# Fitting a minibinder to the strands and loops of Gp18

On the Gp18 protein of Clostridium perfringens, neighbouring strands present a patch of tyrosines, bordered by loops that mix hydrophobic side chains with accessible backbone. A 94-residue minibinder covers this surface, mainly with its fourth helix and with some help from its loops.

The target sequence: MKKEELPIPQSRSEEYLNAIATGDLSNLPNAPLSRIEKYLAYIAENINVTKEVKRVELTLSGGFKVSVKRVGDQVYINAFNAATNGQLSGNGSLPKWALPKEKLGCSISASGANFNGVLTITPNGYIYYYVAIATNEVGVYSGNLVYTVN

The starting binder: HNLTDKEVTRKLRSMRKEFRKQKVSPEEQHRLVMEFAKKEGLEKLIKKKYPGVSEEEAVDIFADHMVFNFSQYNKAADRGDEVDFEIDFDKNAN

Computed backbone of the complex, before any changes:
Amino acid sequence: MKKEELPIPQSRSEEYLNAIATGDLSNLPNAPLSRIEKYLAYIAENINVTKEVKRVELTLSGGFKVSVKRVGDQVYINAFNAATNGQLSGNGSLPKWALPKEKLGCSISASGANFNGVLTITPNGYIYYYVAIATNEVGVYSGNLVYTVN
Amino acid sequence: HNLTDKEVTRKLRSMRKEFRKQKVSPEEQHRLVMEFAKKEGLEKLIKKKYPGVSEEEAVDIFADHMVFNFSQYNKAADRGDEVDFEIDFDKNAN
Repeated sequence: MKKEELPIPQSRSEEYLNAIATGDLSNLPNAPLSRIEKYLAYIAENINVTKEVKRVELTLSGGFKVSVKRVGDQVYINAFNAATNGQLSGNGSLPKWALPKEKLGCSISASGANFNGVLTITPNGYIYYYVAIATNEVGVYSGNLVYTVN
Repeated sequence: HNLTDKEVTRKLRSMRKEFRKQKVSPEEQHRLVMEFAKKEGLEKLIKKKYPGVSEEEAVDIFADHMVFNFSQYNKAADRGDEVDFEIDFDKNAN
């Protein structure tokens, strides 16, 4: 059944049920009046939290692109073929919604290079990378992190 | 009191070899690299690599980077590779 096949709500209870089914809380009555409406209001509010997805692309110094996505309490950080443009290190800032509880890091690797690097994030909202200093002929680097923010 | 990039490179390469010989822990290597950077007044040069953080944070990140480099170059030496790192503070100031 598609969203557009849902009936137009014709009662307060149907307004709550429609909000639950669609995830759109903007039209709910301000205060539940019945025991059933109180349960439905609680369910509707909690379902909306779990549907929220946040995304940003960061460009760290040197042009190093990193995607940051949050779904619920999990954050996914991904660098895919991220360029360093001749820099051996770089940094940027995490959005407030993606701060880790502790310092976390992952390896990053490049095709055609003998050495790897590290991508690190901190609770203070710093994100930075460094690569091994073997040569300055660096390609692109890839790596990912998955972590919980609560 | 001010070292050139070549002098910094030479001292850090010497530290890598000594840390390997003495089996110095990564945590102690980090501390000793931070002490070296502060003793030689390298904070502002290092800060240029990490313009978005404080000097102290930049030195901390630099020490992390050097401990990582020491590990990578120890592995390279184990493979028989005749390569070593070079520090160039100006090249990565962009």

Every structure and outcome here is a computed prediction, and none has been tested in the laboratory. Each variant makes one edit to the incumbent, the best design so far, and is compared with it.

## Helix 4 and the surface around target Ala132

N69W, in the binder's fourth helix, leaves predicted affinity about the same and is not kept. Binder Asn69 rests against target Ile133 and hydrogen-bonds to its backbone. Tryptophan instead reaches target Leu88 and Ala132 and bonds to the backbone of Val131, while binder His65 loses its own bond to that residue. The gains and losses may simply cancel.

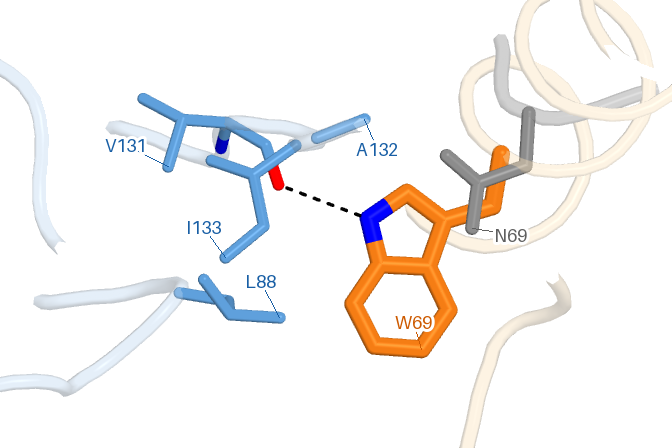
N69W beside target Leu88, Val131, Ala132 and Ile133, with the old side chain in gray, the new one in orange and target residues in blue. Each close-up shows one of several predicted models, with close polar atoms joined by dashes; only those that persist from model to model count as bonds in the text.

Q72D, a turn further along the helix, is predicted to impair binding. Binder Gln72 lies against target Phe115 and Ala132, whereas the aspartate cannot be placed with confidence. A shorter, charged side chain is probably a poor match for these nonpolar neighbours.

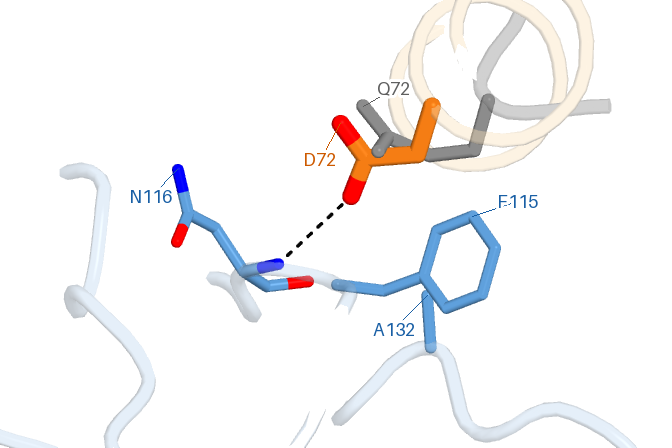
Q72D with target Phe115, Asn116 and Ala132.

## The edge near target Asn91

K49M, at the end of helix 3, is predicted to bind far more tightly, and this variant becomes the incumbent. Binder Lys49 only grazes target Asn91, but Met49 hydrogen-bonds to it through its own backbone. The binder's tail also gains contacts, with Lys91 engaging target Gly86 and Asn94 meeting target Ser61. Since the new bond does not use the methionine side chain, the benefit may come indirectly, from how this part of the binder settles.

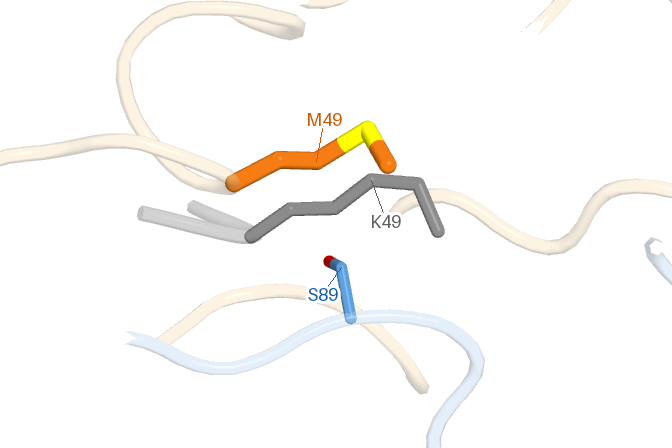
K49M near target Ser89.

With G52V, in the loop after helix 3, predicted affinity is lower. Valine sits against target Tyr126, which binder Gly52 hardly reaches, but binder Lys91 loses its bond to the backbone of target Gly86. Glycine allows backbone shapes that valine resists, so the added contact may come at the price of a strained loop.

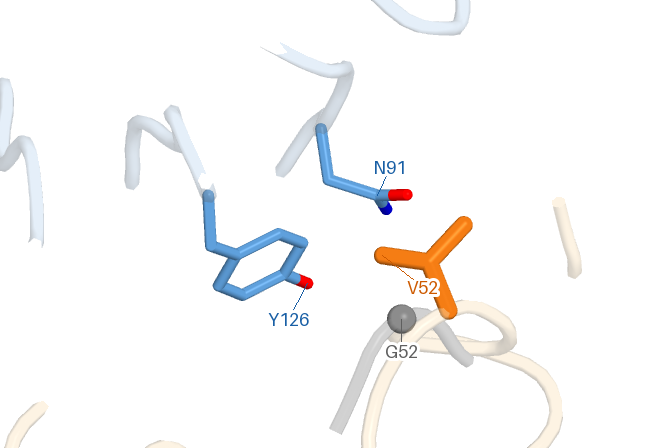
G52V with target Asn91 and Tyr126.

## Target Phe115 and the tyrosine patch

Back on helix 4, Q72R is disfavored by the calculation. In the incumbent, binder Gln72 touches target Phe115 and Ala132 and also bonds to the backbone of Asn116. Arginine retains only the Ala132 contact, and binder Ala76 parts from target Phe115. Together with the aspartate result, this suggests that the site suits a neutral side chain of glutamine's length.

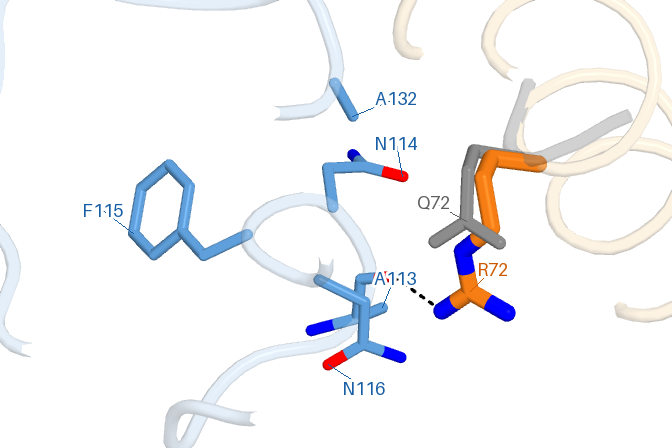
Q72R among target Asn114, Phe115, Asn116 and Ala132.

The Y50L variant, altered just after helix 3, is predicted to bind more weakly. Binder Tyr50 leans on target Ser89, while leucine shifts to Gly90 and Asn91. In the binder's tail, Lys91 trades its hold on target Gly86 for a backbone bond to target Gln87, and Asn94 loses its bond to that glutamine. The cost may lie partly in this rearrangement.

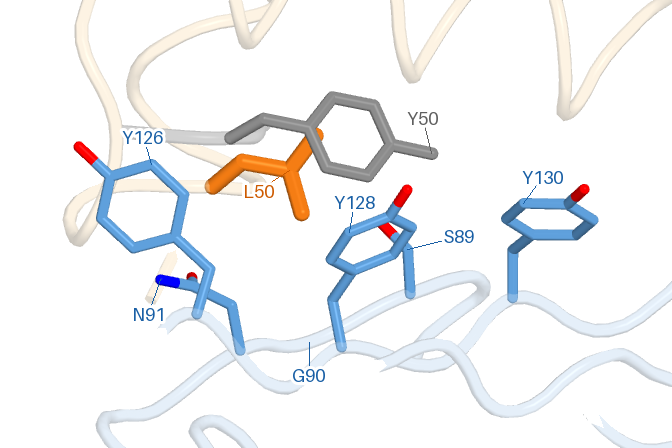
Y50L with target Ser89, Gly90, Asn91 and Tyr126.

I61L, on helix 4, makes the modelled interface deteriorate sharply. Both side chains contact target Tyr126 and Tyr128, so their immediate partners do not explain the drop. Elsewhere, binder Asp64 stops packing against target Tyr130, and binder Lys91 loses its bond to target Gly86. Leucine branches one carbon further from the backbone than isoleucine, which could be enough to change how the helix sits on the rings.

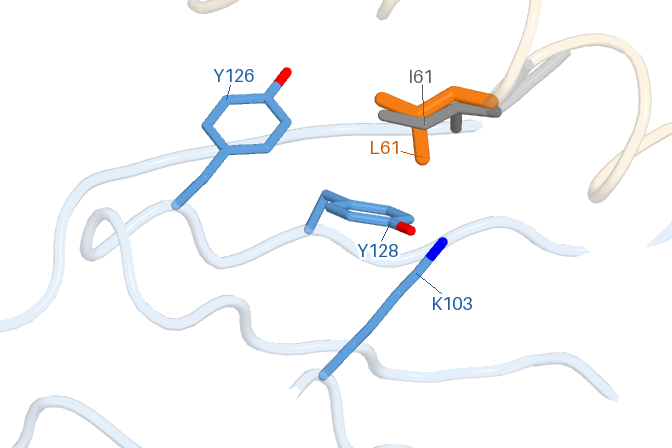
I61L beside target Lys103, Tyr126 and Tyr128.

## Around target Leu88

N92L, in the binder's tail, lowers predicted affinity. Binder Asn92 both touches target Leu88 and hydrogen-bonds to its backbone. Leucine keeps the packing and makes a backbone bond to target Ser89, but its side chain has no polar group. Binder Lys91 and Asn94 also lose bonds, to target Gly86 and Gln87 respectively, suggesting that the asparagine helps position the tail.

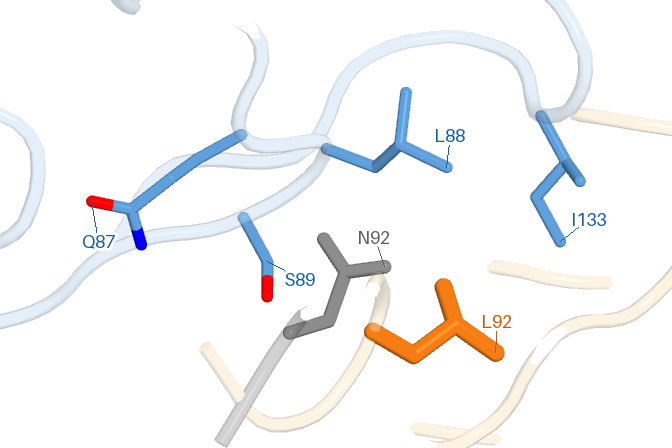
N92L with target Gln87, Leu88, Ser89 and Ile133.

N69M, on helix 4, is predicted to improve binding and joins K49M in the incumbent. The binder gives up the asparagine's contacts with target Ile133 for packing against target Leu88 and Ala132, and binder Val83 now reaches target Phe115. Tryptophan meets the same leucine and alanine with no net gain, so the slimmer, flexible methionine may fit this hydrophobic spot with less disturbance to its neighbours.

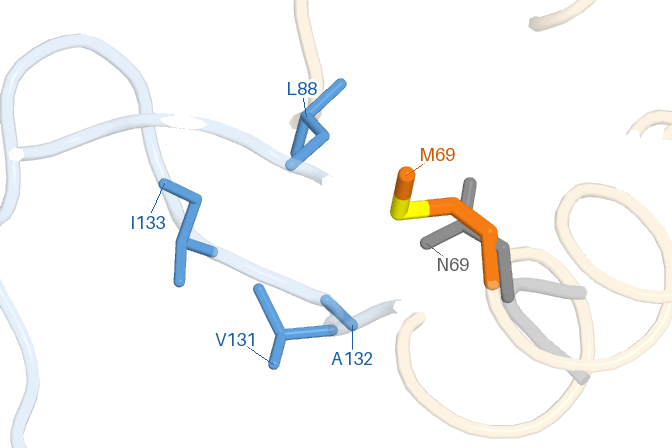
N69M with target Leu88, Val131, Ala132 and Ile133.

## Along target Asn114 to Val118

R79A, late in helix 4, has little effect on predicted binding, and the incumbent stays. Binder Arg79 rests on target Asn114, whereas alanine finds no lasting partner. That peripheral contact appears to contribute little.

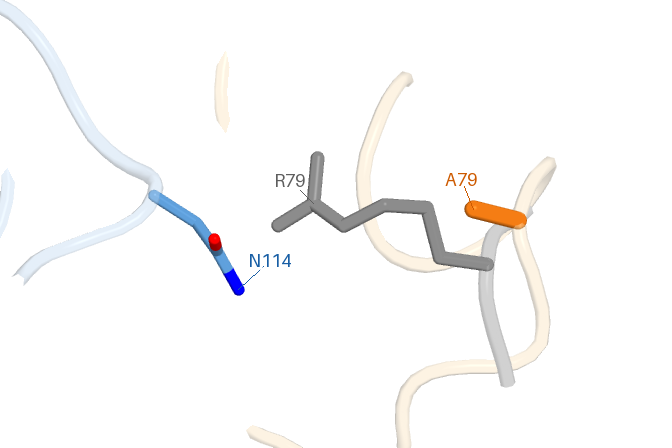
R79A next to target Asn114.

For F68V, in the middle of the same helix, predicted affinity is lower. The ring of binder Phe68 spreads across target Asn116, Gly117, Val118, Tyr130 and Val131. Valine reaches only Tyr130, and binder Val83 loses target Phe115. Because the target's glycine has no side chain, it plausibly leaves a shallow hollow that a ring can cover and valine cannot.

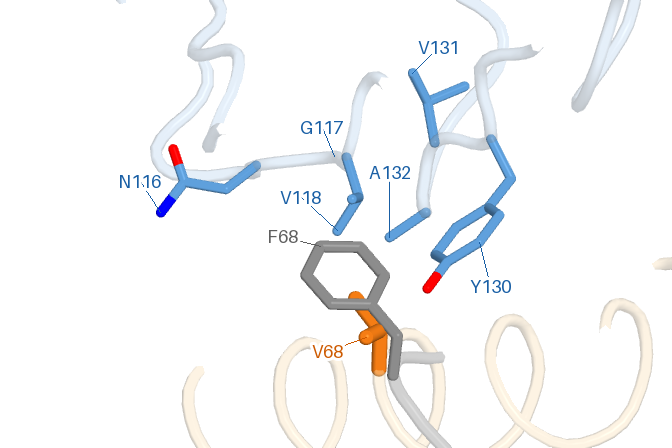
F68V with target Asn116, Gly117, Val118, Tyr130 and Val131.

## The binder loop over target Tyr126

Y50I is neither favored nor disfavored by the calculation and is not carried forward. In this incumbent, binder Tyr50 touches target Ser89 and Tyr126, and isoleucine keeps only the latter. Binder Met49 loses its bond to target Asn91, but new backbone bonds, from binder Pro51 to target Tyr126 and binder Ala93 to target Gln87, may compensate. Leucine fares worse here, though in a different incumbent, so the two edits are not strictly comparable.

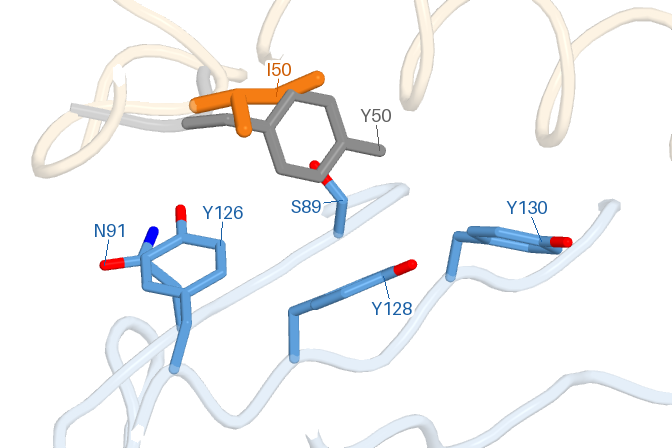
Y50I near target Ser89, Asn91 and Tyr126.

V53L, in the same loop, gives essentially unchanged predicted affinity, so valine remains. Either side chain lies against target Tyr126. Binder Pro51 gains a backbone bond to that tyrosine, a reminder that an extra hydrogen bond need not bring a net benefit.

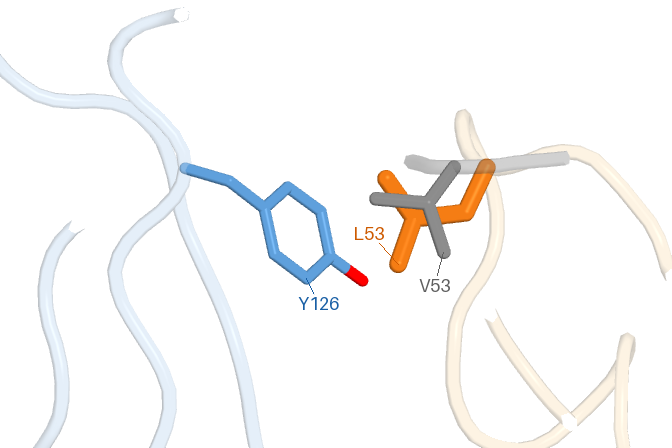
V53L beside target Tyr126.

## The middle of helix 4

The M69I variant is predicted to bind about as tightly as the incumbent, which keeps its methionine. Isoleucine holds on to target Ala132 but not Leu88, and binder Arg79 and Val83 lose target Asn114 and Phe115. Reaching the target's leucine therefore seems optional, and a medium-sized hydrophobic side chain may be what matters.

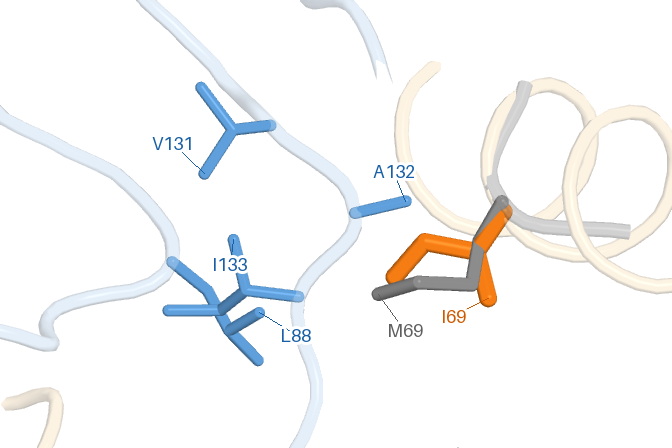
M69I with target Leu88, Val131, Ala132 and Ile133.

F68Q is predicted to impair binding severely. Glutamine bonds to the backbone of target Asn116, but of the ring's broad packing only the contact with target Tyr130 survives. Binder Ile61 also loses target Tyr126, and binder Val83 loses target Phe115. As with valine, lost coverage is the likely problem, perhaps compounded by the cost of taking an amide out of water.

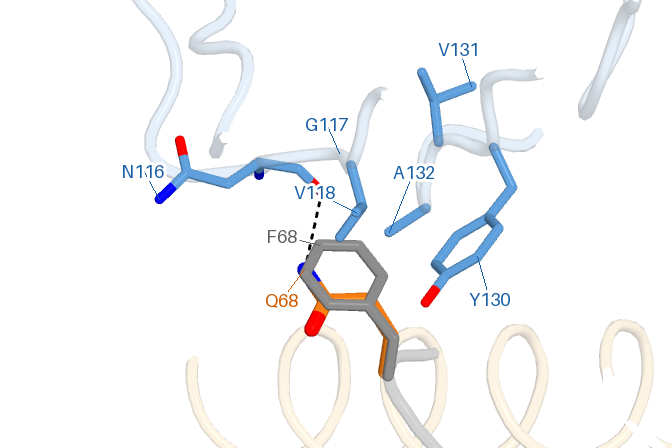
F68Q with target Asn116, Gly117, Val118, Tyr130 and Val131.

## The rim of the interface

M49H, at the end of helix 3, is strongly disfavored by the calculation. Histidine preserves the backbone bond to target Asn91, so that bond alone cannot account for methionine's advantage. The losses fall elsewhere: binder Tyr50, Ile61 and Asn92 no longer pack against target Ser89, Tyr126 and Leu88, respectively, although Asn92 picks up target Gln87. A flexible, nonpolar side chain may support this region better than either histidine or lysine.

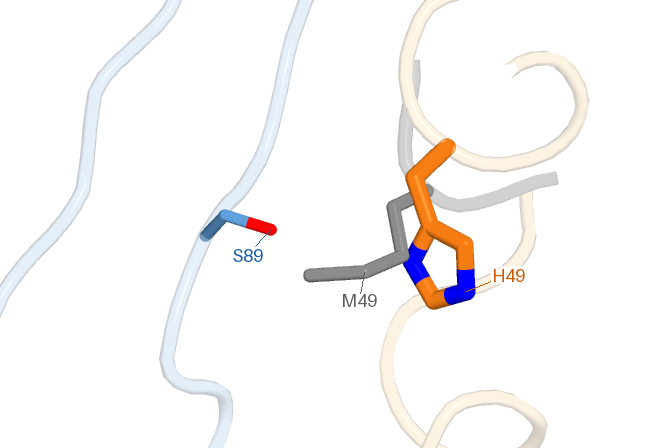
M49H near target Ser89.

With D81G, in the loop after helix 4, predicted affinity holds steady, and the edit is not adopted. Binder Asp81 only brushes target Asn114, and glycine makes no consistent contact. Binder Arg79 and Val83 again let go of target Asn114 and Phe115 at no evident cost.

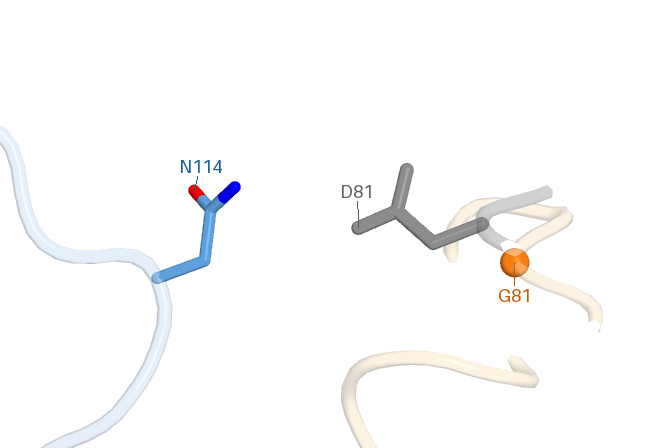
D81G next to target Asn114.

K91Y, in the tail, makes no clear difference to predicted binding, leaving the incumbent in place. Binder Lys91 touches target Gly86 and bonds to its backbone. Tyrosine bonds instead to the backbone of target Asn85, lies along Gly86 and Gln87, and adds a bond from its own backbone to Gln87. These gains may be offset as binder Ile61 and Arg79 lose target Tyr126 and Asn114.

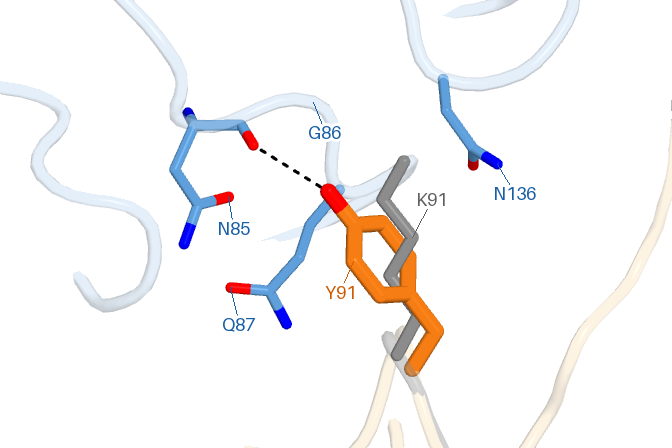
K91Y with target Asn85, Gly86, Gln87 and Asn136.

## The whole interface

The best design overall is K49M+N69M. Its interface is modelled with confidence, and it is predicted to bind far more tightly than the starting binder.

Its sequence: HNLTDKEVTRKLRSMRKEFRKQKVSPEEQHRLVMEFAKKEGLEKLIKKMYPGVSEEEAVDIFADHMVFMFSQYNKAADRGDEVDFEIDFDKNAN

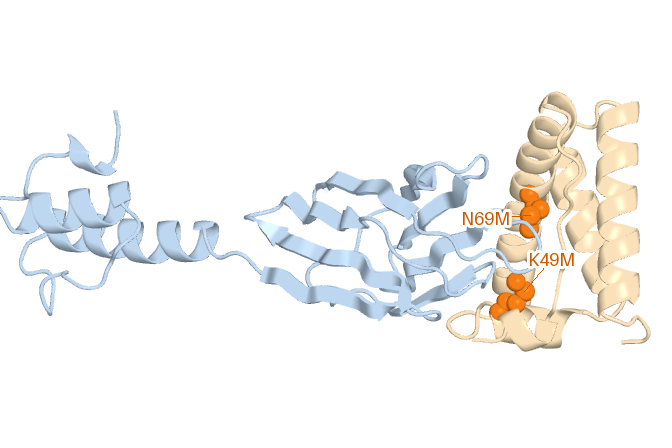
The final complex, with the target in pale blue, the binder in pale orange and the side chains changed by K49M+N69M as orange spheres.

The predictions favor a binder whose fourth helix closely matches the target's shape. That means a broad ring at binder position 68 over target Gly117 and Tyr130, isoleucine at 61 against target Tyr126 and Tyr128, and glutamine at 72 beside target Phe115. Binder position 69 does best with a medium-sized hydrophobic residue, either methionine or isoleucine. Away from that helix, the calculation prefers methionine at binder position 49, glycine at 52 and a hydrogen-bonding asparagine at 92.

The choices to avoid in the binder, on these predictions, are above all leucine at 61, glutamine at 68 and lysine or histidine at 49. Valine at 52 or 68, aspartate or arginine at 72, and leucine at 50 or 92 are also disfavored. There is more freedom at binder positions 53, 79, 81 and 91, where the edits tried shift peripheral contacts while leaving predicted affinity about the same.